Reading the edits to a minibinder against a Moraxella cuniculi protein

The target is a DUF6875 domain-containing protein from Moraxella cuniculi.

Target sequence: MCPFVPSAIKYNNIYFTYFDNADENQVCILIDKLITEYLGIKNASKNKYLSIIVLFPENYSIETLAKVHIQSKIPCINNHIMLGVLFADNNAPSLHSTSFFPLRTQVPCLVMRDLTVHDLLFLNPKHYSIKQRINFLQKFIERFNNTTSIKNQEEVLQAKQLLNDYLQEISNAQ

Starting binder: QTIREKLFKELKKELENKSRLTQKEFKKFLKRFFKKNGLSEKDLKKFYKLFFKPLASFLARYSPQ

Co-folded model of the target and the binder:
């Protein structure tokens, strides 16, 4: 057993898949399918630390992945799933050497995991409309409103205050 | 073909009969690939660590506290 595996990786039930279709819409269709699979695996398992990682080719379009992330985060959050995007470090000119180069760059990927109370800071980004930010906050509150943890209750209260502020903003901007 | 192109071609073959790999299956796949291409276990450990470093940050908000 390797003693240097980060604890977050050790406790996660992690699955890997691979996708090489360049069509943005096909990646979004894949993510929709994976939401269904995610929920099915979670329902069938006692392990609450599930993740699905979609690997992409080294030279996969960063622009495409960013667009897919923006679009597909919405259905993920609607199902209480957080979607992350990680890009490879693909600007290393020494890749022309004879050495094996997977050690020098990360593989681009999309990552699915459970929405957590600590994700609130990711549910208010300016590149989403106010209506979409309201939806994210409503899903967060829906997920965590019945928590008995005092720490989690503070995050839910903050989410409710943000939600109320945005609802007032829409009402005033008629 | 670059070694990375070979990696993804072989990963795609690994997934022909499976929709996804467990972490254990993925690690075994990488071990076989590195050995087949003359790469050391030290190189595998370094790749695995570097690959998971940014994932660990994203997943850390999910792990047991």
């Amino acid at each position: 057993m390797c003693p240097f595996v980060p604890s977050a990786i050790k406790y996660n039930n992690i699955y890997f898949t691979y996708f090489d279709n360049a069509d943005e819409n096909q990646v979004c269709i894949l993510i929709d399918k994976l939401i269904t699979e995610y929920l099915g695996i979670k329902n069938a398992s006692k392990n609450k630390y599930l993740s699905i990682i979609v690997l992409f080719p080294e030279n996969y379009s960063i622009e495409t992945l960013a667009k897919v992330h923006i679009q597909s985060k919405i259905p993920c959050i609607n199902n209480h799933i957080m979607l992350g995007v990680l890009f490879a470090d693909n600007n290393a000119p020494s890749l022309h050497s004879t050495s094996f180069f997977p050690l020098r760059t990360q593989v681009p990927c999309l990552v699915m995991r459970d929405l957590t109370v600590h994700d609130l800071l990711f549910l208010n980004p300016k590149h989403y409309s106010i209506k979409q930010r309201i939806n994210f906050l409503q899903k967060f509150i829906e997920r965590f409103n019945n928590t008995t943890s005092i720490k989690n209750q503070e995050e839910v209260l903050q989410a409710k205050q943000l939600l109320n502020d945005y609802l007032q903003e829409i009402s005033n901007a008629q | 073909q670059t070694i990375r192109e070979k990696l993804f071609k072989e990963l795609k073959k690994e997934l022909e009969n499976k929709s996804r790999l467990t972490q254990k299956e993925f690690k075994k796949f990488l071990k076989r690939f590195f050995k087949k291409n003359g790469l050391s276990e030290k190189d595998l450990k370094k790749f695995y660590k570097l690959f998971f470093k940014p994932l660990a940050s994203f997943l850390a908000r999910y792990s047991p506290q």

Every structure and binding outcome here is a computed prediction, with no measurement behind it.

1. Problem: Binder Phe8, in helix 1, rests on target Tyr18, Pro57 and Val107, while Arg61, in helix 3, meets target Phe122. What would you expect from F8Y/R61L? Solution: Expect roughly unchanged binding, so the starting design remains the incumbent, the best so far. Tyr8 loses target Val107, and Leu61 still meets Phe122, suggesting that this contact needs no positive charge.

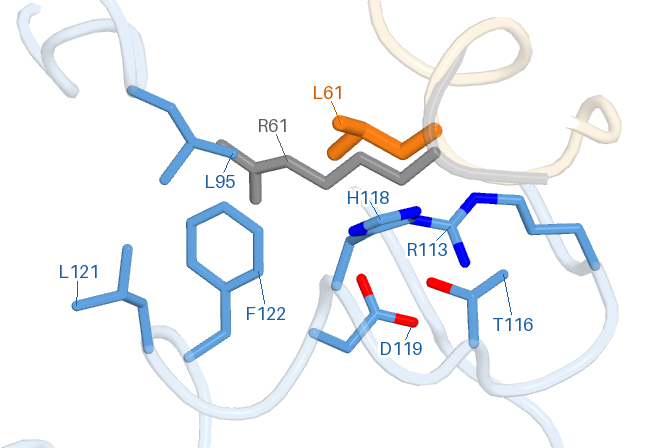
R61L near target Phe122, with the old side chain gray, the new one orange and target residues blue. Dashes in these pictures mark polar contacts in a single prediction; only those that persist from model to model count as bonds in the text.

2. Problem: In binder helix 3, Leu55 touches target Ile53, Leu86 and Val111. Phe58 touches target Gly84, Val111 and Arg113, hydrogen-bonding to the last through its backbone. True or false: L55I/F58H is predicted to cost binding. Solution: False; predicted binding improves, and both edits enter the incumbent. Ile55 meets target Ile53 and Cys109, His58 hydrogen-bonds to Arg113 through its side chain, and binder Leu59 gains target Ile14 and Ser51. A polar ring may suit the arginine's surroundings, though either edit could be responsible.

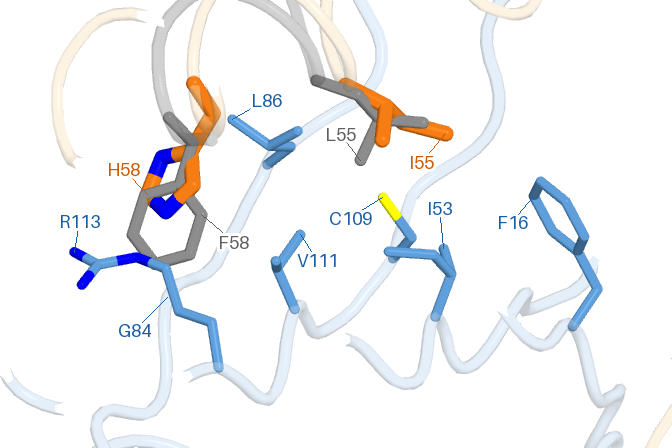
L55I/F58H among target Ile53, Cys109, Val111 and Arg113.

3. Problem: Binder Leu15, in helix 1, lies against target Thr17 and Tyr18; Ala60, in helix 3, grazes target Ala8. In your view, does L15Y/A60Y improve predicted binding? Solution: No, predicted binding worsens. Tyr15 hydrogen-bonds to the backbone of target Phe16, and Tyr60 reaches target Phe4 and Ser7, but binder Ser19 loses its hydrogen bond to target Glu37. The larger rings may disturb the neighboring fit.

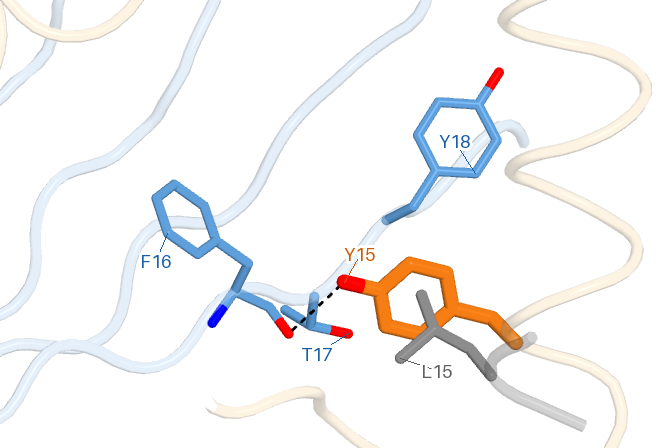
L15Y beside target Phe16, Thr17 and Tyr18.

4. Problem: In binder helix 3, Tyr48 contacts target Phe4, and Leu59 contacts target Ile14, Ser51 and Arg113. Explain whether Y48L/L59N gains or loses predicted affinity. Solution: It loses predicted affinity. Neither new residue holds a steady contact, and the binder shifts. Removing a ring and making a hydrophobic position polar probably sacrifices useful packing.

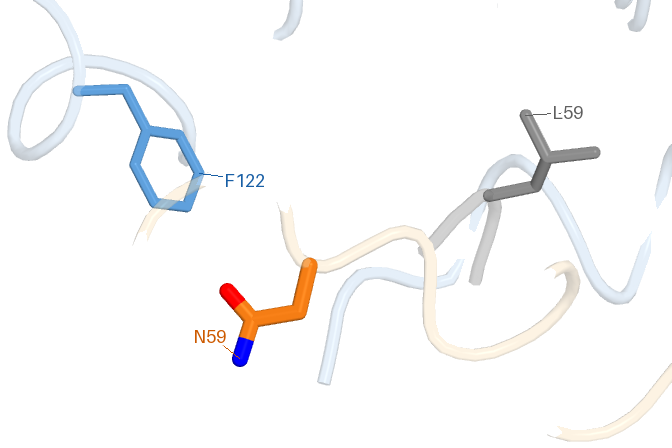
L59N in overlaid binders, with target Phe122.

5. Problem: In the same helix, binder Lys45 leans on target Phe4, and Ala56 brushes target Ile9. Is K45N/A56V likely to strengthen modelled binding? Solution: No, the prediction is neutral, and the incumbent stays. Asn45 lets go of the target, while Val56 meets target Val5 and Ile9. Gain and loss may cancel.

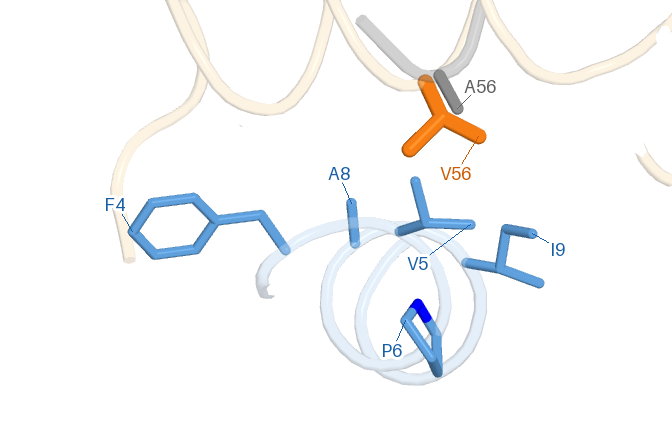
A56V near target Val5 and Ile9.

6. Problem: Binder Gln23, in helix 2, touches target Ile14 and Phe16, bonding backbone to backbone with Ile14. Binder Leu50, in helix 3, touches target Pro93 and Thr105. Would Q23L/L50Q be predicted to bind better or worse? Solution: Neither; it fares about the same and is not kept. Gln50 only skims target Gln106. Leu23 retains the backbone bond and the Phe16 contact, which may explain the tolerance.

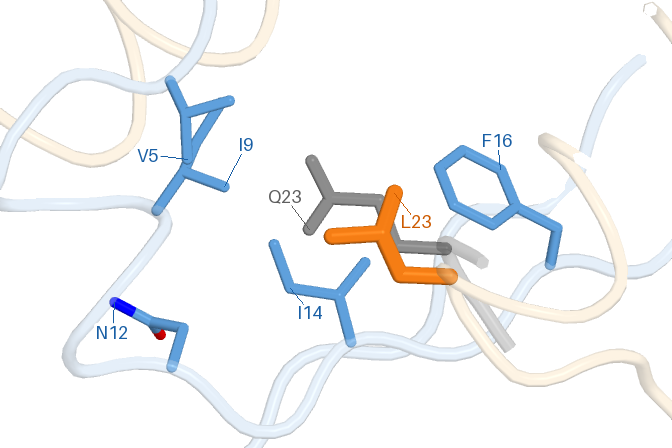
Q23L beside target Ile14 and Phe16.

7. Problem: Binder Leu11, in helix 1, sits against target Tyr18, and Gln23 pairs with target Ile14. What would you expect from L11P/Q23N? Solution: Expect much weaker binding. No reliable bound arrangement emerges, so there are no contacts to interpret. Proline lacks the backbone hydrogen a helix uses and plausibly disrupts helix 1, although Asn23 may contribute.

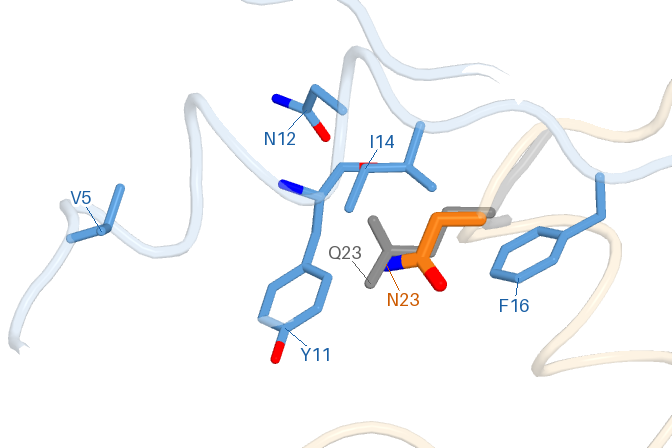
Q23N with target Asn12, Ile14 and Phe16.

8. Problem: Binder Thr22, in the first loop, contacts target Tyr15, and binder Leu50 contacts target Pro93 and Thr105. True or false: T22F/L50Q is predicted to cost binding. Solution: True; the predicted loss is large, and the binder cannot be placed with confidence. Since mutant 6 tolerates L50Q, suspicion falls on Phe22, perhaps too bulky for this loop.

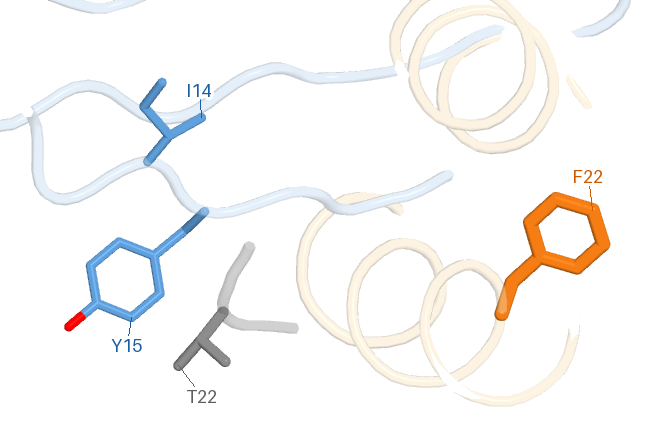
T22F overlaid on the incumbent's pose, near target Ile14 and Tyr15.

9. Problem: In the binder's loops, Ser19 hydrogen-bonds to target Thr17 and Glu37, and Leu39 touches target Phe100. Is S19I/L39I likely to strengthen modelled binding? Solution: No, it is predicted to be neutral, and neither edit is kept. Ile39 still touches Phe100. Ile19 keeps its backbone bond to Thr17 and lies along target Lys33, Leu34 and Glu37, perhaps compensating for the lost side-chain bond.

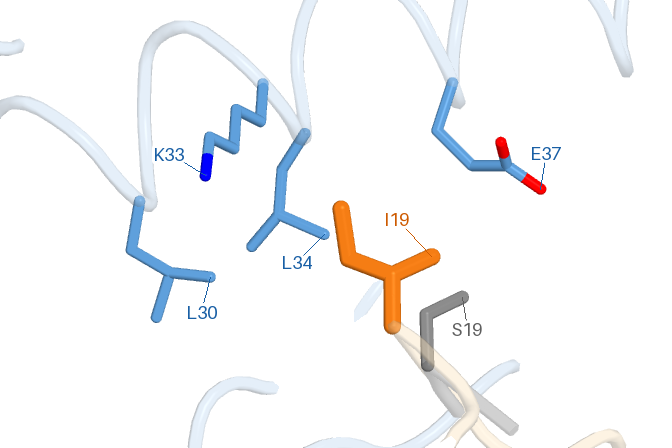
S19I near target Lys33, Leu34 and Glu37.

10. Problem: Binder Leu15 covers target Thr17 and Tyr18, while Asp43, in helix 3, grazes target Leu95 and Ser97. Would you say L15E/D43Q makes the modelled binder stick better? Solution: No, predicted binding declines. Glu15 hydrogen-bonds to Thr17 and the Tyr18 backbone, and Gln43 reaches target Phe100, but binder Ser19 loses its hydrogen bonds. As in mutant 3, new bonds at position 15 seem to come at the loop's expense.

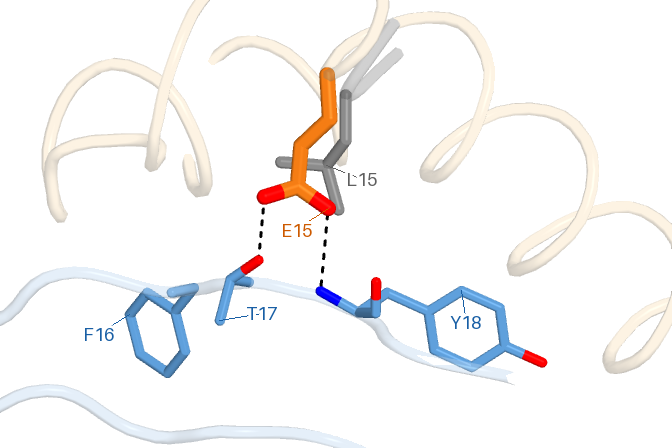
L15E beside target Thr17 and Tyr18.

11. Problem: Binder Phe26, in helix 2, presses on target Phe16 and Leu55; Tyr62, in helix 3, meets target Arg113 and Phe122. Explain whether F26L/Y62P gains or loses predicted affinity. Solution: Predicted affinity falls. Leu26 retains only Phe16, Pro62 meets target His118 instead, and binder His58 loses its bond to Arg113. Reduced packing and a distorted helix end are both plausible causes.

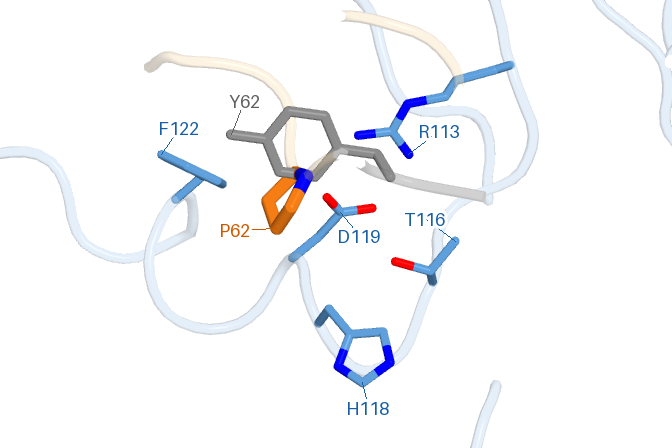
Y62P near target Arg113, His118 and Phe122.

12. Problem: Binder Phe26 spans target Phe16 and Leu55, and loop residue Leu39 touches target Phe100. Would F26T/L39Y be predicted to bind better or worse? Solution: Far worse than the incumbent. Thr26 loses target Leu55, Tyr39 finds no lasting partner, and the binder moves. Threonine is probably too small for this hydrophobic patch, though Tyr39 may share the blame.

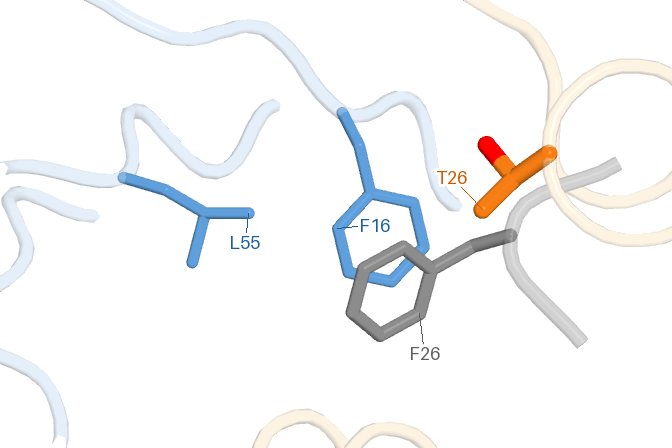
F26T with target Phe16 and Leu55.

13. Problem: Binder Asn37, in helix 2, has no stable target contact, and Ala56 lightly touches target Ile9. What would you expect from N37Y/A56E? Solution: Expect roughly unchanged binding, leaving the incumbent in place. Tyr37 remains unengaged, and Glu56 rests on Ile9. With both valine and glutamate tolerated, position 56 appears permissive.

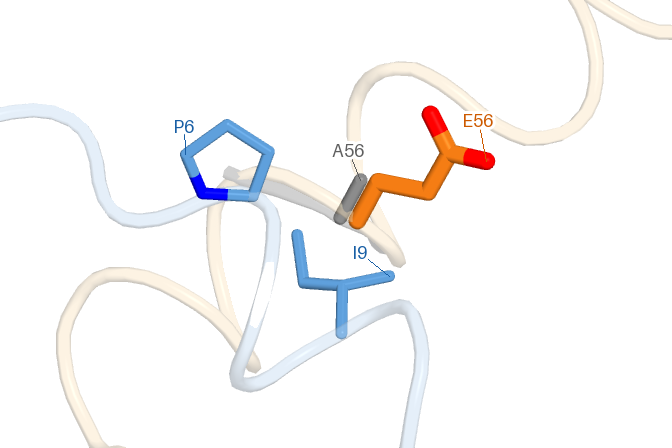
A56E beside target Pro6 and Ile9.

14. Problem: In binder helix 1, Leu11 and Lys12 both contact target Tyr18, and Lys12 forms a salt bridge with target Asp20. True or false: L11F/K12D is predicted to cost binding. Solution: True, predicted binding drops. Phe11 adds target Phe16, Thr17 and Leu55, but Asp12 loses the bridge. A negative charge near Asp20 may be repelled, and the larger ring is not necessarily harmless.

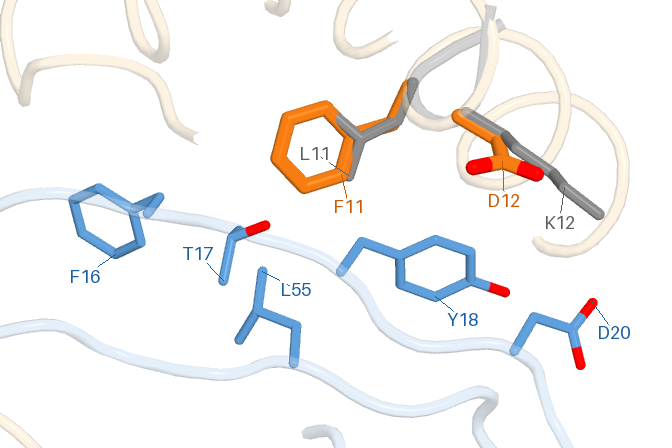
L11F/K12D near target Phe16, Tyr18 and Asp20.

15. Problem: Binder Leu11 meets target Tyr18, while loop residue Arg20 touches target Tyr15 and forms a salt bridge with target Glu37. Do you think L11Y/R20V improves predicted binding? Solution: No, the prediction is far worse. Tyr11 hydrogen-bonds to the backbone of target Phe16, and Val20 contacts target Tyr15, Thr17 and Ile52. However, the bridge disappears, the pose changes, and binder His58 loses its bond to target Arg113. Added bulk and lost charge may together unseat the binder.

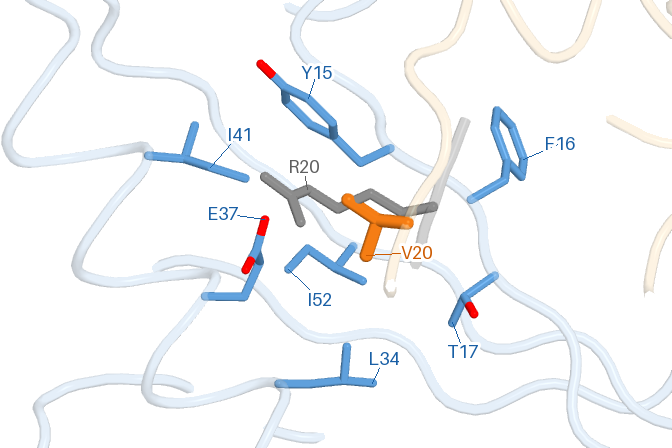
R20V among target Tyr15, Thr17, Glu37 and Ile52.

16. Problem: Binder Phe34, in helix 2, and Asp43, in helix 3, both graze target Leu95, with Asp43 also brushing target Ser97. Explain whether F34L/D43P gains or loses predicted affinity. Solution: It loses a great deal of predicted affinity. Neither replacement keeps a steady contact, but losing such faint contacts hardly explains the drop. The binder's own fold may suffer from a helical proline or a missing ring.

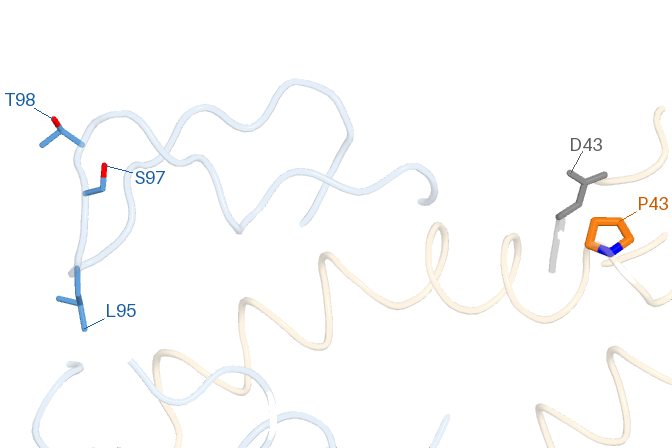
D43P near target Leu95, Ser97 and Thr98.

17. Problem: Binder Phe26 lies on target Phe16 and Leu55, and binder Leu59 on target Ile14, Ser51 and Arg113. Is F26Y/L59R likely to strengthen modelled binding? Solution: No, it is predicted to weaken it sharply. Tyr26 keeps the same partners, but Arg59 makes only glancing contacts, the binder shifts, and its His58 loses the bond to Arg113. A positive charge probably fits poorly beside that arginine, though the new hydroxyl at position 26 could also matter.

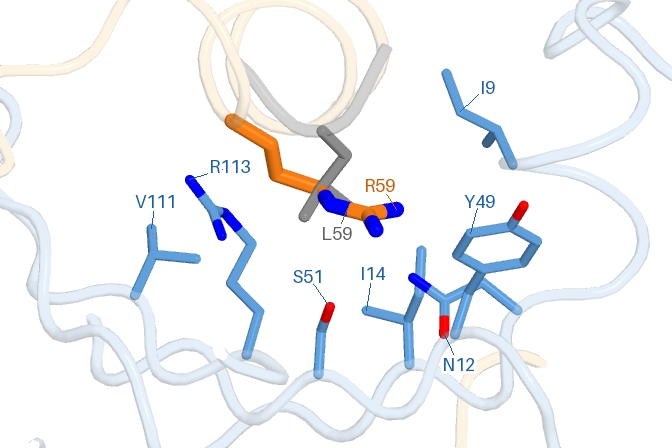
L59R among target Ile14, Ser51 and Arg113.

18. Problem: Binder Arg4, in helix 1, forms a salt bridge with target Glu58, and Pro54, in helix 3, touches target Gln106. Would R4A/P54K be predicted to bind better or worse? Solution: Worse than the incumbent. Ala4 loses the bridge, and Lys54 adds target Leu86. Binder His58 now bonds to target Arg113 through its backbone instead of its ring, and binder Tyr62 loses Arg113. Replacing the proline may reshape helix 3, but the edits are not separated here.

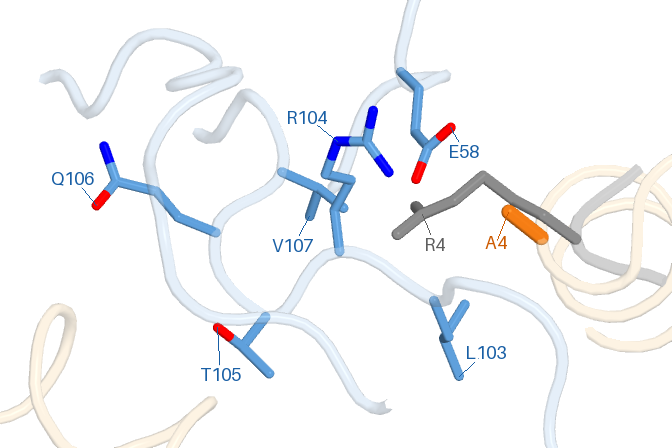
R4A near target Glu58 and Gln106.

19. Problem: Binder Arg4 pairs with target Glu58, and Ser63, in the tail after helix 3, scarcely reaches target Tyr49. What would you expect from R4A/S63Y? Solution: Expect stronger binding; this mutant becomes the incumbent. Ala4 only grazes Glu58, while Tyr63 settles among target Tyr49, Leu50, Arg113, Asp114 and Thr116, hydrogen-bonding to the backbones of Leu50 and Asp114. A ring tipped with a hydroxyl offers both packing and polar bonding, which probably outweighs the lost bridge.

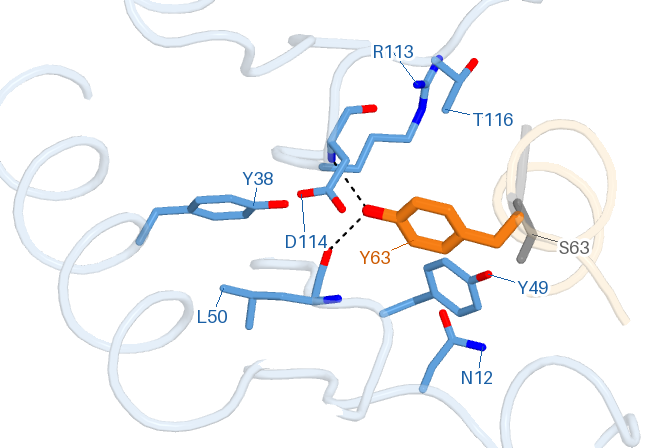
S63Y among target Tyr49, Leu50, Arg113, Asp114 and Thr116.

The best design carries R4A/L55I/F58H/S63Y and is predicted to bind far better than the start.

Final binder: QTIAEKLFKELKKELENKSRLTQKEFKKFLKRFFKKNGLSEKDLKKFYKLFFKPIASHLARYYPQ

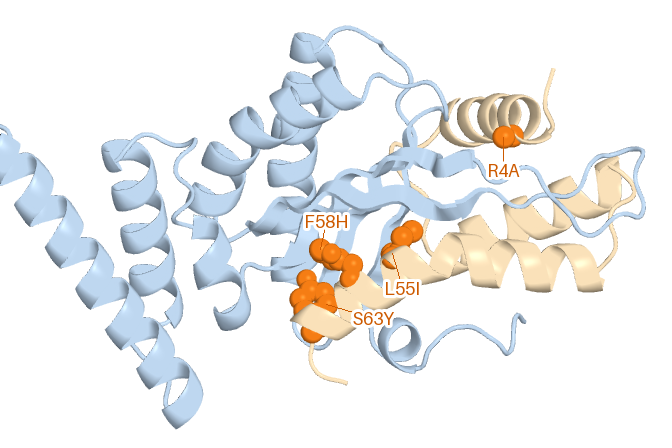
The final complex, with the target pale blue, the binder pale orange and the side chains changed by R4A/L55I/F58H/S63Y as orange spheres.

What, then, does this target want? Along its strand from Ile14 to Tyr18, the predictions favor backbone hydrogen bonds from binder positions 19, 21 and 23, flanked by leucines at 11 and 15, threonine at 22 and phenylalanine at 26. They also favor positive side chains at binder positions 12 and 20, facing target Asp20 and Glu37. The salt bridge from position 4 appears dispensable.

From binder helix 3 and the tail, the predictions favor aliphatic residues at 55 and 59, and polar rings around target Arg113: histidine at 58 and tyrosines at 62 and 63. Binder Phe51 and Phe52 supply further hydrophobic contact, although no mutant tests them.

The predictions disfavor new prolines in helices, polar or charged residues at binder positions 15 and 59, larger rings at 11 and 22, and possibly removal of Pro54. Because the edits come in pairs, these preferences remain inferences. Extra contacts seem to help most when the binder keeps its pose and its existing hydrogen bonds.